Minibinder variants against a bacterial SRPBCC family protein

Target sequence: MKLRHSVVIRRPIAEVFAFVTDLRNETRWQPEIRCVTLEGPIEEGAIFREERVTFGRRFAWRFRITRFDPPRAITIETISMSAGALPYRGSRRFVAVAGGTEVIEEGELALPWALRPFAPLLARLSQRPVRQAYARLKGMLEATPELPVRIAARRVAA

Starting binder sequence: SREEKIAENKKLLEQAKALVKKQNAGVTSPEGKASIEFTLNILSAMIDYLDNPDDLDNDEDLDDQLKAILVEFFAAAKEHQ

Backbone model:
């Protein structure tokens, strides 16, 4: 099952990337995420643990950061998970655009064959929490005071 | 009524859980067991979601969509017997 969402945040790419990839911030903007535990510094090859509640059920993953390309991208892949969870692979890309930064999330969750008829419904139900989470992220970052460096970078990036 | 649709869907979801358990009773691989566990967990989560019909999404279209999916699920499971 493929998941995709994008949002434009009216802040410089360096600020957006730094906030989003500081994985300690995940619980601040994603209500379903209950806990994030870092096993080391945030870099390519790093491992972190995430607990999430979806449909009232608790799931846990350990992820590896397989790509860390500031300020453009971060990619994660599941290396282990709790009973009843499925492997997730996902990336966030950050693109400088007119008026700010476009954040693009693309993810993939392999459904068991028995759940394949449920794929459209599961995708629909997943979009609302994702949309709400990114709306919260946008509101939080756009309420933060601007940095002089990001104003200059925006004028040059044309 | 919305309540009748919810009750029917909960019944069908319980039947879907029983069928998944029955059809996969012989699975021994760790990957197969994890897949079955996830499937049962999602079906149980949908049952629990229906217990709060005014939560998240107060949308009768969802109830009808879930019913259609469950009909398709049972039809597909019958073909794999």
């Amino acid at each position: 099952m493929k998941l995709r969402h994008s949002v434009v945040i009216r802040r410089p790419i360096a600020e957006v990337f730094a906030f989003v990839t500081d994985l300690r911030n995940e619980t601040r903007w994603q209500p379903e995420i209950r806990c994030v535990t870092l096993e080391g510094p945030i870099e390519e090859g790093a491992i972190f643990r995430e607990e999430r509640v979806t449909f009232g059920r608790r799931f846990a993953w350990r992820f590896r950061i397989t790509r860390f390309d500031p300020p453009r991208a971060i990619t994660i892949e599941t290396i282990s998970m709790s009973a009843g969870a499925l492997p997730y692979r996902g990336s966030r890309r950050f693109v400088a655009v007119a008026g700010g930064t476009e954040v693009i999330e693309e993810g993939e969750l392999a459904l068991p064959w028995a759940l394949r008829p449920f794929a459209p419904l599961l995708a629909r139900l997943s979009q609302r929490p994702v949309r709400q989470a990114y709306a919260r992220l946008k509101g939080m970052l756009e309420a933060t005071p601007e940095l002089p460096v990001r104003i200059a970078a925006r004028r040059v990036a044309a | 009524s919305r309540e009748e649709k919810i009750a029917e869907n909960k019944k069908l979801l319980e039947q879907a859980k029983a069928l998944v358990k029955k059809q996969n009773a012989g699975v021994t691989s760790p990957e197969g067991k994890a897949s079955i566990e996830f499937t049962l967990n999602i079906l149980s989560a949908m049952i629990d979601y229906l217990d709060n019909p005014d939560d998240l999404d107060n949308d009768e279209d969802l109830d009808d969509q879930l019913k259609a999916i469950l009909v398709e699920f049972f039809a597909a499971a019958k073909e794999h017997q």

All structures and outcomes below are model predictions, and none was tested in the laboratory.

Trial 1 made Glu37Tyr and Phe73Ile in the starting binder, the first incumbent. Glu37 in helix 2 had rested against target Ala83 and Gly84, and Phe73 in helix 3 against target Phe118. With both substitutions made, binding was predicted to be poorer. The variant could not be placed reliably on the target, so contacts could not explain the loss.

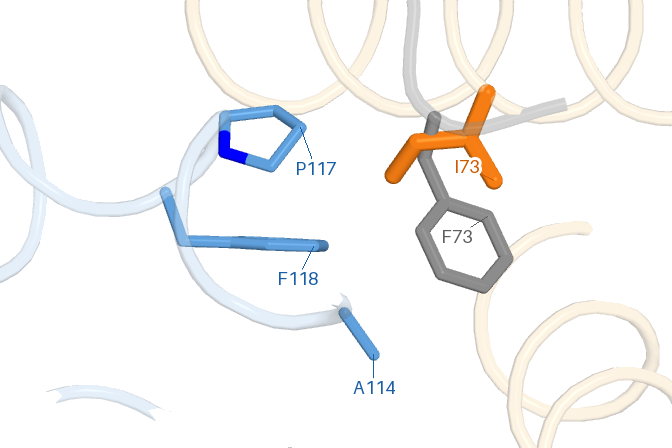
Phe73Ile overlaid on the earlier pose near target Ala114, Pro117 and Phe118, with the old side chain gray, the new one orange and target residues blue. Here and below, any dashes link polar atoms that lie close in one sampled model; the description keeps to bonds found in a majority of the models.

Trial 2 made Asp57Asn in the binder loop between helices 2 and 3, where the aspartate formed a salt bridge with target Arg128. The substitution had a neutral influence on predicted binding and was not kept. Asn57 held no steady contact, while binder Leu62 picked up target Arg124. The salt bridge was apparently dispensable.

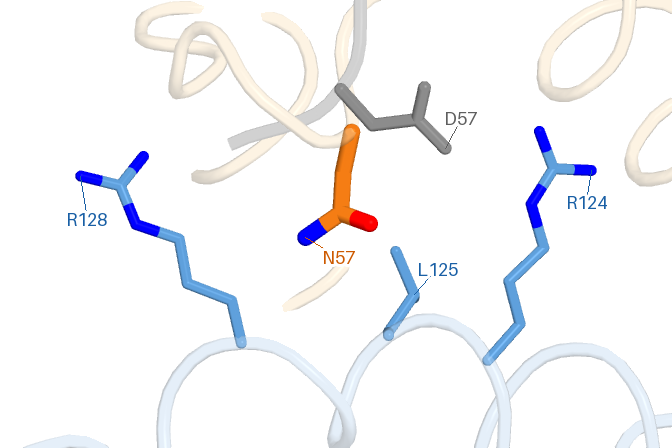
Asp57Asn near target Arg124, Leu125 and Arg128, with the old binder overlaid on the new pose.

Trial 3 made Leu62Phe in helix 3, where the leucine lay against target Leu121 and Leu125. Predicted affinity was about maintained, and the incumbent stayed. Phe62 touched only Leu121, suggesting that a larger ring offered no advantage on this hydrophobic patch.

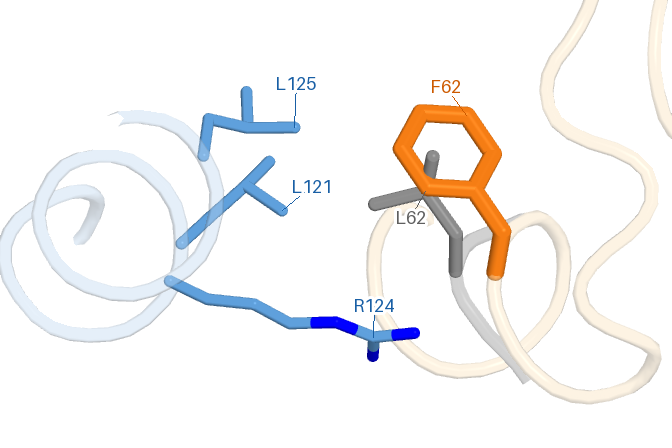
Leu62Phe beside target Leu121, Arg124 and Leu125.

Trial 4 combined Phe38Leu and Asp61Tyr. Phe38 in helix 2 had covered target Gly84, Ala85, Leu86, Pro112 and Leu115, while Asp61 in helix 3 grazed target Arg124. The variant was predicted to bind less strongly than the incumbent and was dropped. No dependable bound structure emerged, and the effects of the two substitutions could not be separated.

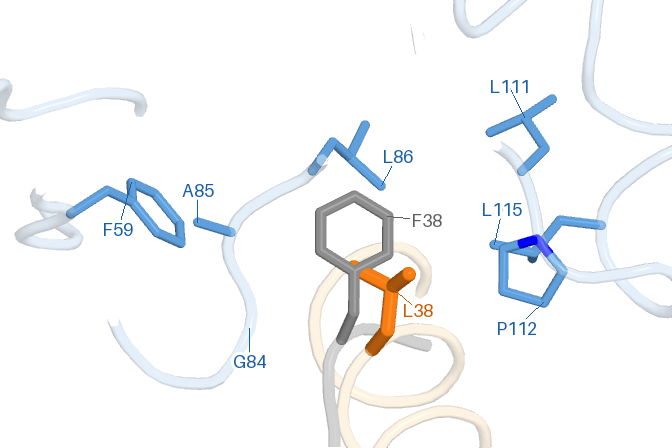
Phe38Leu among target Gly84, Ala85, Leu86, Pro112 and Leu115.

Trial 5 made Ile69Ala in helix 3, where the isoleucine met target Pro117, Phe118 and Leu121. Binding was predicted to be better, and the variant became the incumbent. Ala69 touched only Phe118; binder Phe73 gained target Pro117, and binder Ser35 lost target Pro112. A methyl group probably let helix 3 settle against the target helix more comfortably than a branched side chain had.

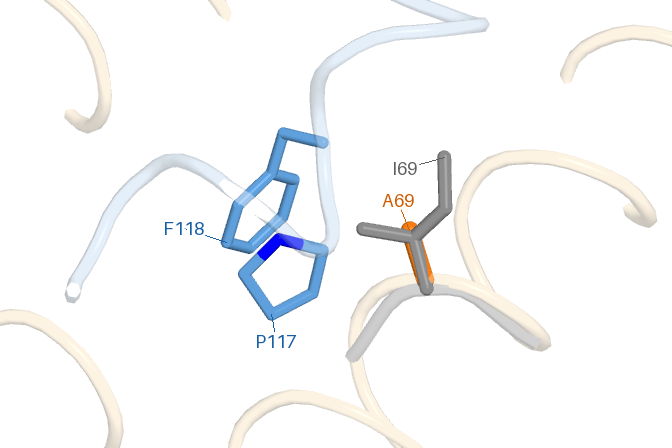
Ile69Ala near target Pro117 and Phe118, with the old binder overlaid on the new pose.

Trial 6 paired Glu37Ile with Phe73Leu. In the incumbent, Glu37 formed a salt bridge with target Arg57, and Phe73 contacted target Ala114, Pro117 and Phe118. The pair had little influence on modelled binding and was not carried forward. Ile37 made no lasting contact, while Leu73 retained Ala114 and Phe118. Neither that salt bridge nor an aromatic ring at position 73 seemed essential.

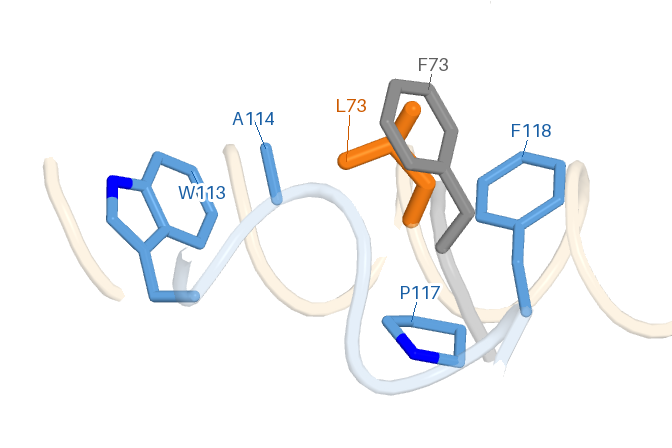
Phe73Leu beside target Trp113, Ala114, Pro117 and Phe118.

Trial 7 combined Thr39Ile and Ala69Ile. Thr39 in helix 2 had touched target Leu115, and Ala69 target Phe118. Predicted affinity fell sharply relative to the incumbent, which was retained. The variant had no trustworthy placement. Restoring isoleucine at position 69 probably contributed, given trial 5, but the share due to Thr39Ile was unknown.

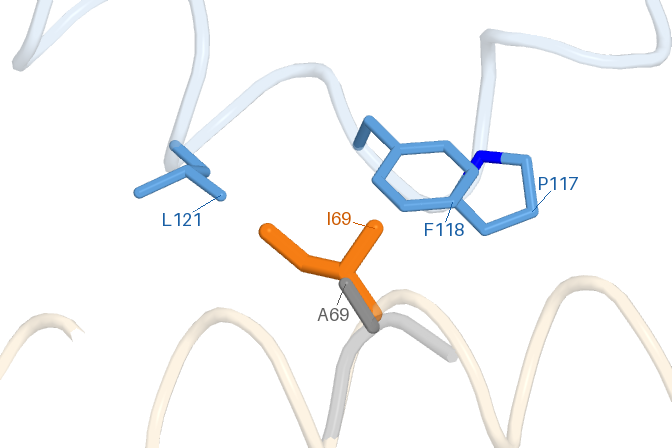
Ala69Ile overlaid on the earlier pose near target Pro117, Phe118 and Leu121.

Trial 8 made Ala69Trp alone, replacing the methyl group that faced target Phe118. The variant was predicted to bind far less strongly than the incumbent and was set aside. Its bound arrangement was uncertain, but a bulky indole likely could not fit where the binder and target helices approached closely.

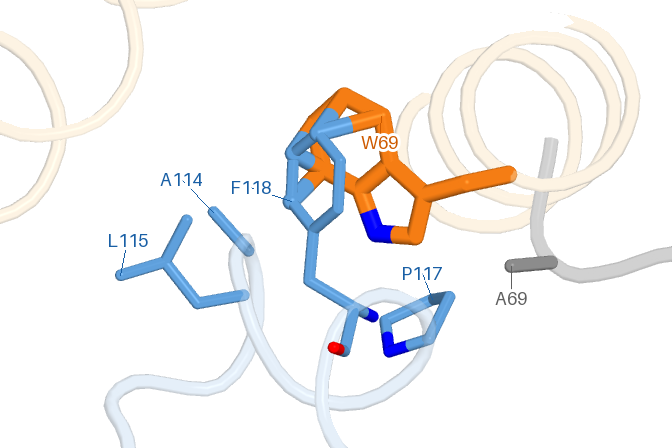
Ala69Trp beside target Ala114, Leu115, Pro117 and Phe118.

Trial 9 introduced Leu13Arg and Glu31Asn. Leu13 in helix 1 had no steady target contact, and Glu31 in helix 2 only brushed target Ala83. With these substitutions, binding was expected to be much poorer, and neither was kept. No reliable complex was obtained. A charge in place of Leu13 may have disturbed the binder's own packing, although that substitution was not tried alone.

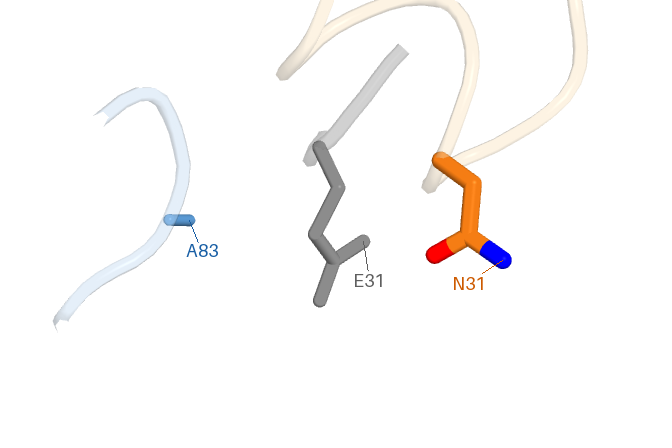
Glu31Asn overlaid on the earlier pose near target Ala83.

Trial 10 combined Met46Leu and Leu56Pro. Met46 in helix 2 had lain against target Phe118 and Leu122, while Leu56 in the loop scarcely reached target Arg128. The pair favored binding in the model and joined the incumbent. Leu46 kept the Phe118 contact, and Pro56 rested against Arg128. Proline may have stiffened the loop, and leucine may have offered a less flexible hydrophobic surface, but neither could be credited alone.

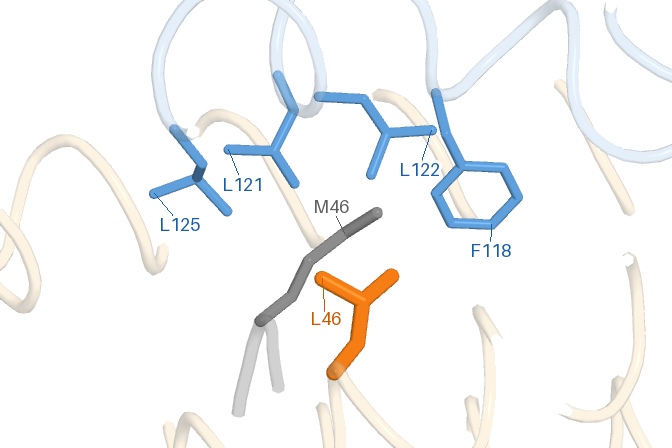
Met46Leu among target Phe118, Leu121, Leu122 and Leu125.

Trial 11 made Thr39Tyr and Ala69His, at positions facing target Leu115 and Phe118 respectively. Computed affinity decreased greatly, and the incumbent stood. The model found no convincing way to seat the variant. Both substitutions put rings where small side chains had been, so crowding was a plausible cause.

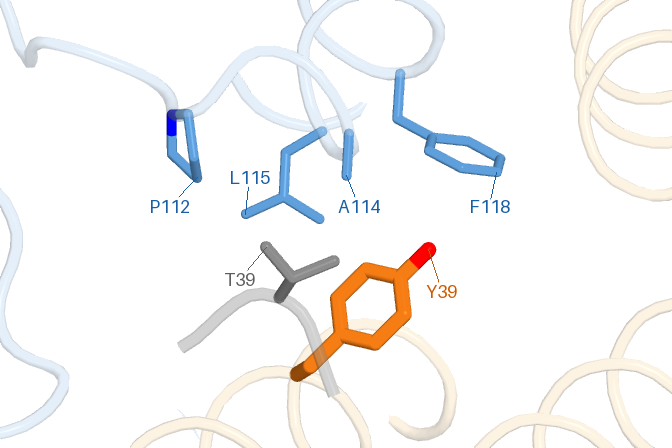
Thr39Tyr near target Pro112, Ala114, Leu115 and Phe118.

Trial 12 made Glu72Asp in helix 3, where the glutamate leaned on target Pro117. The variant was predicted to bind about as strongly as the incumbent and was not adopted. Asp72 still touched Pro117, and binder Asp55 gained a salt bridge with target Arg128. The shorter acid apparently served equally well beside the proline.

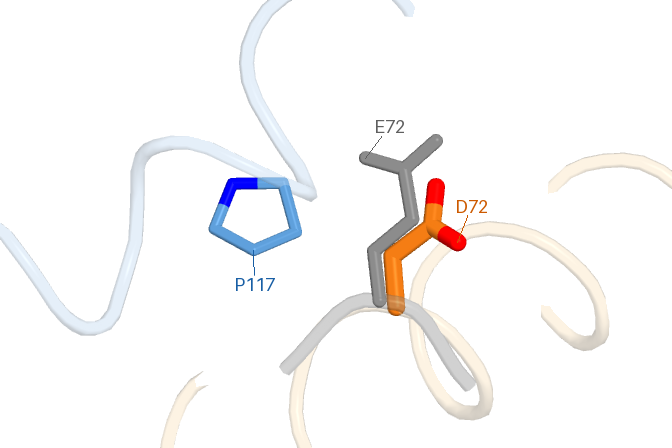
Glu72Asp beside target Pro117.

Trial 13 paired Glu37Thr with Ala69Met. Glu37 had bridged to target Arg57 and touched target Gly84, while Ala69 faced target Phe118. Binding was predicted to be poorer, and the pair was dropped. Thr37 only grazed Arg57, and Met69 spread over target Pro117, Phe118, Pro120 and Leu121. Binder Asp55 gained a salt bridge with target Arg128, but binder Leu62 lost target Leu125. Despite its broader reach, methionine may have displaced helix 3.

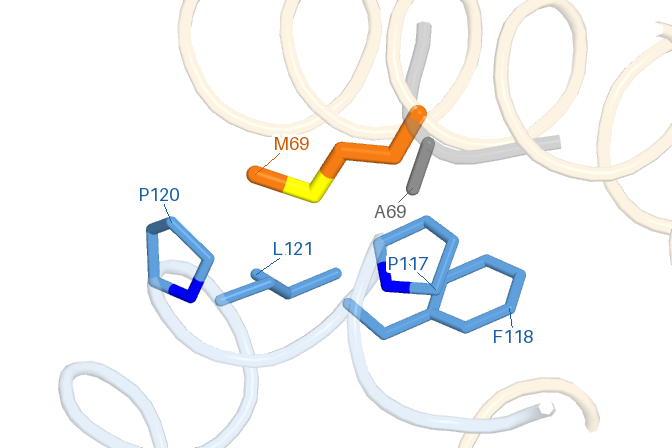
Ala69Met among target Pro117, Phe118, Pro120 and Leu121.

Trial 14 made Leu70Val in helix 3, at another contact with target Phe118. The substitution was about neutral for predicted binding, leaving the incumbent in place. Val70 still met Phe118, and binder Leu13 now reached the same ring, perhaps compensating for the shorter side chain.

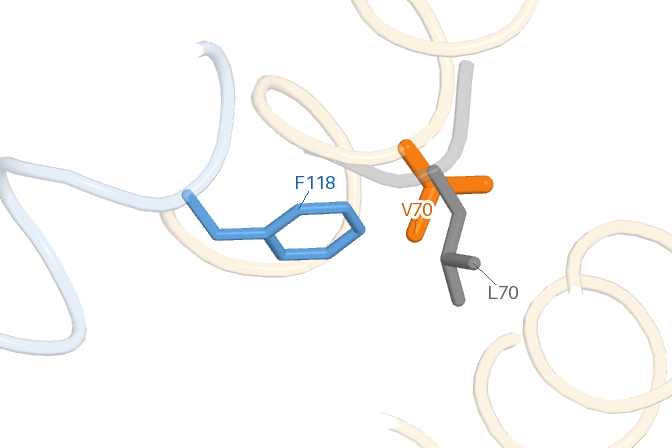
Leu70Val beside target Phe118.

Trial 15 combined Glu37Asp and Leu46Tyr. Glu37 had engaged target Arg57 and Gly84, and Leu46 target Phe118. Predicted affinity dropped steeply against the incumbent, which stayed. Asp37 hardly reached Arg57, while Tyr46 contacted target Phe118, Leu121 and Leu125. Binder Asp55 formed a salt bridge with target Arg128, and binder Leu43 lost target Leu115. Since losing the Glu37 bridge was tolerated in trial 6, the likelier cause was a large, hydroxyl-bearing ring in a hydrophobic site.

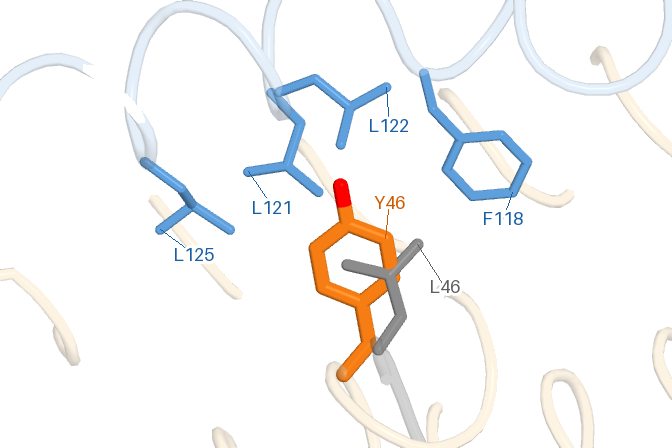
Leu46Tyr among target Phe118, Leu121, Leu122 and Leu125.

Trial 16 made Leu43Trp and Leu46Val in helix 2. Both leucines had touched target Phe118, and Leu43 also target Leu115. The variant was expected to bind about as strongly as the incumbent and was not kept. Trp43 covered target Ala114, Leu115 and Phe118, while Val46 merely brushed target Leu122 and Leu125. Binder Asp54, Asp61 and Phe73 gained contacts as binder Phe38, Pro56 and Asp57 lost some, so gains and losses may have cancelled.

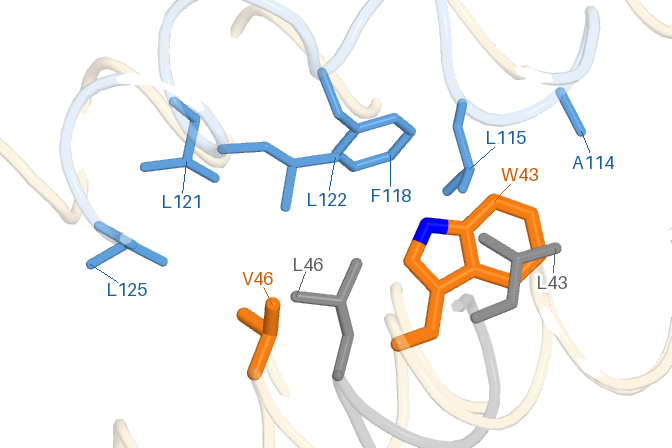
Leu43Trp and Leu46Val along target Ala114, Leu115, Phe118, Leu121, Leu122 and Leu125.

Trial 17 introduced Ser35Asn and Phe38Ala in helix 2. Ser35 had rested on target Pro112, and Phe38 on target Gly84, Leu86, Pro112 and Leu115. With both made, binding was predicted to be better, and the variant became the incumbent. Asn35 only skimmed Pro112, and Ala38 kept just Gly84. These reduced contacts did not explain the gain, though less bulk may have eased the fit against the target loops.

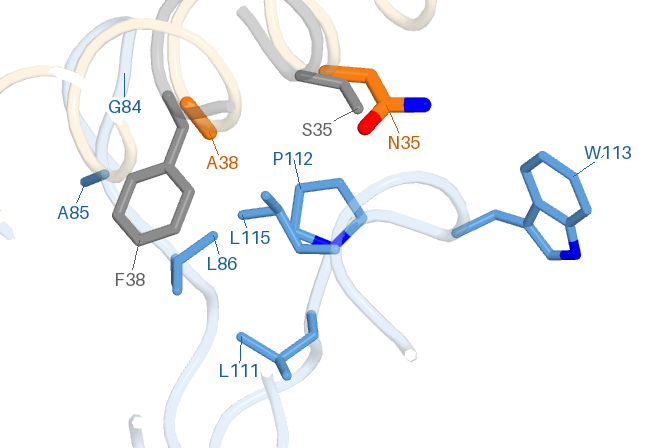
Phe38Ala and Ser35Asn near target Gly84, Leu86, Pro112 and Leu115.

Trial 18 combined Leu66Ser and Glu72Asp in helix 3. Leu66 had lain against target Phe118 and Leu121, and Glu72 against target Pro117. The pair strongly disfavored predicted binding and was rejected. No dependable complex resulted. Glu72Asp alone had been neutral in trial 12, so the probable cause was a small polar serine replacing leucine in the hydrophobic center of the interface.

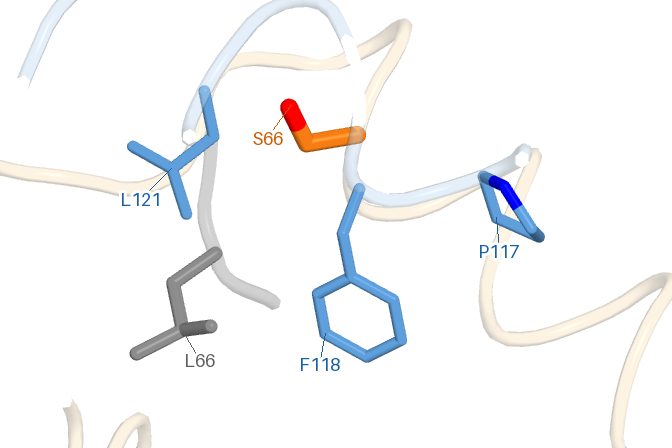
Leu66Ser overlaid on the earlier pose near target Pro117, Phe118 and Leu121.

Trial 19 paired Ile42Phe with Leu62Val. Ile42 in helix 2 had contacted target Leu86, Leu115 and Leu122, and Leu62 target Leu121 and Leu125. Modelled affinity decreased, and the incumbent remained. Phe42 exchanged Leu86 for target Phe118, and Val62 kept only Leu121. Binder Leu43 lost target Leu115, and binder Gln65 lost target Leu121. Enlarging one side chain while shortening the other may have loosened the surrounding packing.

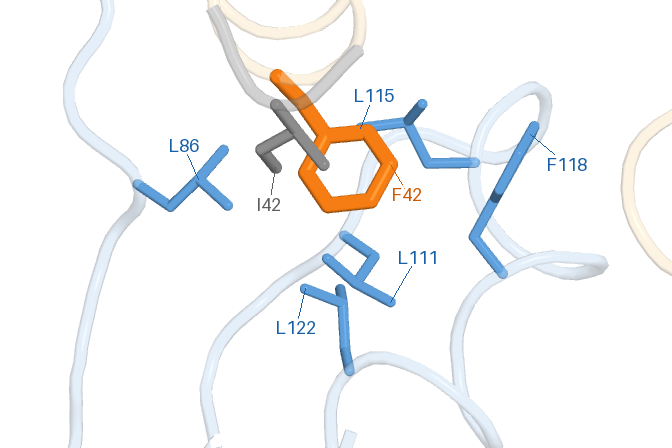
Ile42Phe among target Leu86, Leu115, Phe118 and Leu122.

The best design was the variant from trial 17, carrying Ser35Asn, Phe38Ala, Met46Leu, Leu56Pro and Ile69Ala. It was predicted to bind far better than the start, with a confidently modelled interface.

Final binder sequence: SREEKIAENKKLLEQAKALVKKQNAGVTSPEGKANIEATLNILSALIDYLDNPDDPDNDEDLDDQLKAALVEFFAAAKEHQ

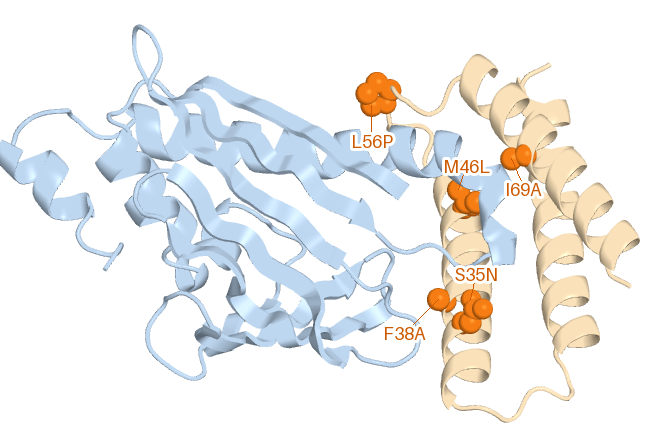
The final complex, with the target pale blue, the binder pale orange and side chains that differ from the start as orange spheres.

Overall, the predictions favored a hydrophobic binder face fitted around target Phe118 and its neighbors Leu115, Leu121, Leu122 and Leu125. Binder Ile42, Leu43, Leu46, Leu62, Leu66 and Leu70 supplied medium-sized aliphatic side chains, flanked by Thr39, Tyr49 and Phe73. Alanine was preferred at binder position 69, while Ala38 with Asn35, and Leu46 with Pro56, were favored as pairs. At the edges, binder Asp48 and Asp59 formed salt bridges with target Arg57 and Arg124 respectively, and binder Gln65 hydrogen-bonded to Arg124, although these binder positions were never varied. Binder positions 57, 62, 70 and 72 each tolerated a conservative substitution.

The predictions argued most clearly against bulk at binder position 69. On the weaker evidence of paired substitutions, they also disfavored serine at 66, tyrosine at 46, phenylalanine at 42, larger residues at 39 and a charge at 13. Side chains that fitted the available space appeared to matter more than those that touched more of the target.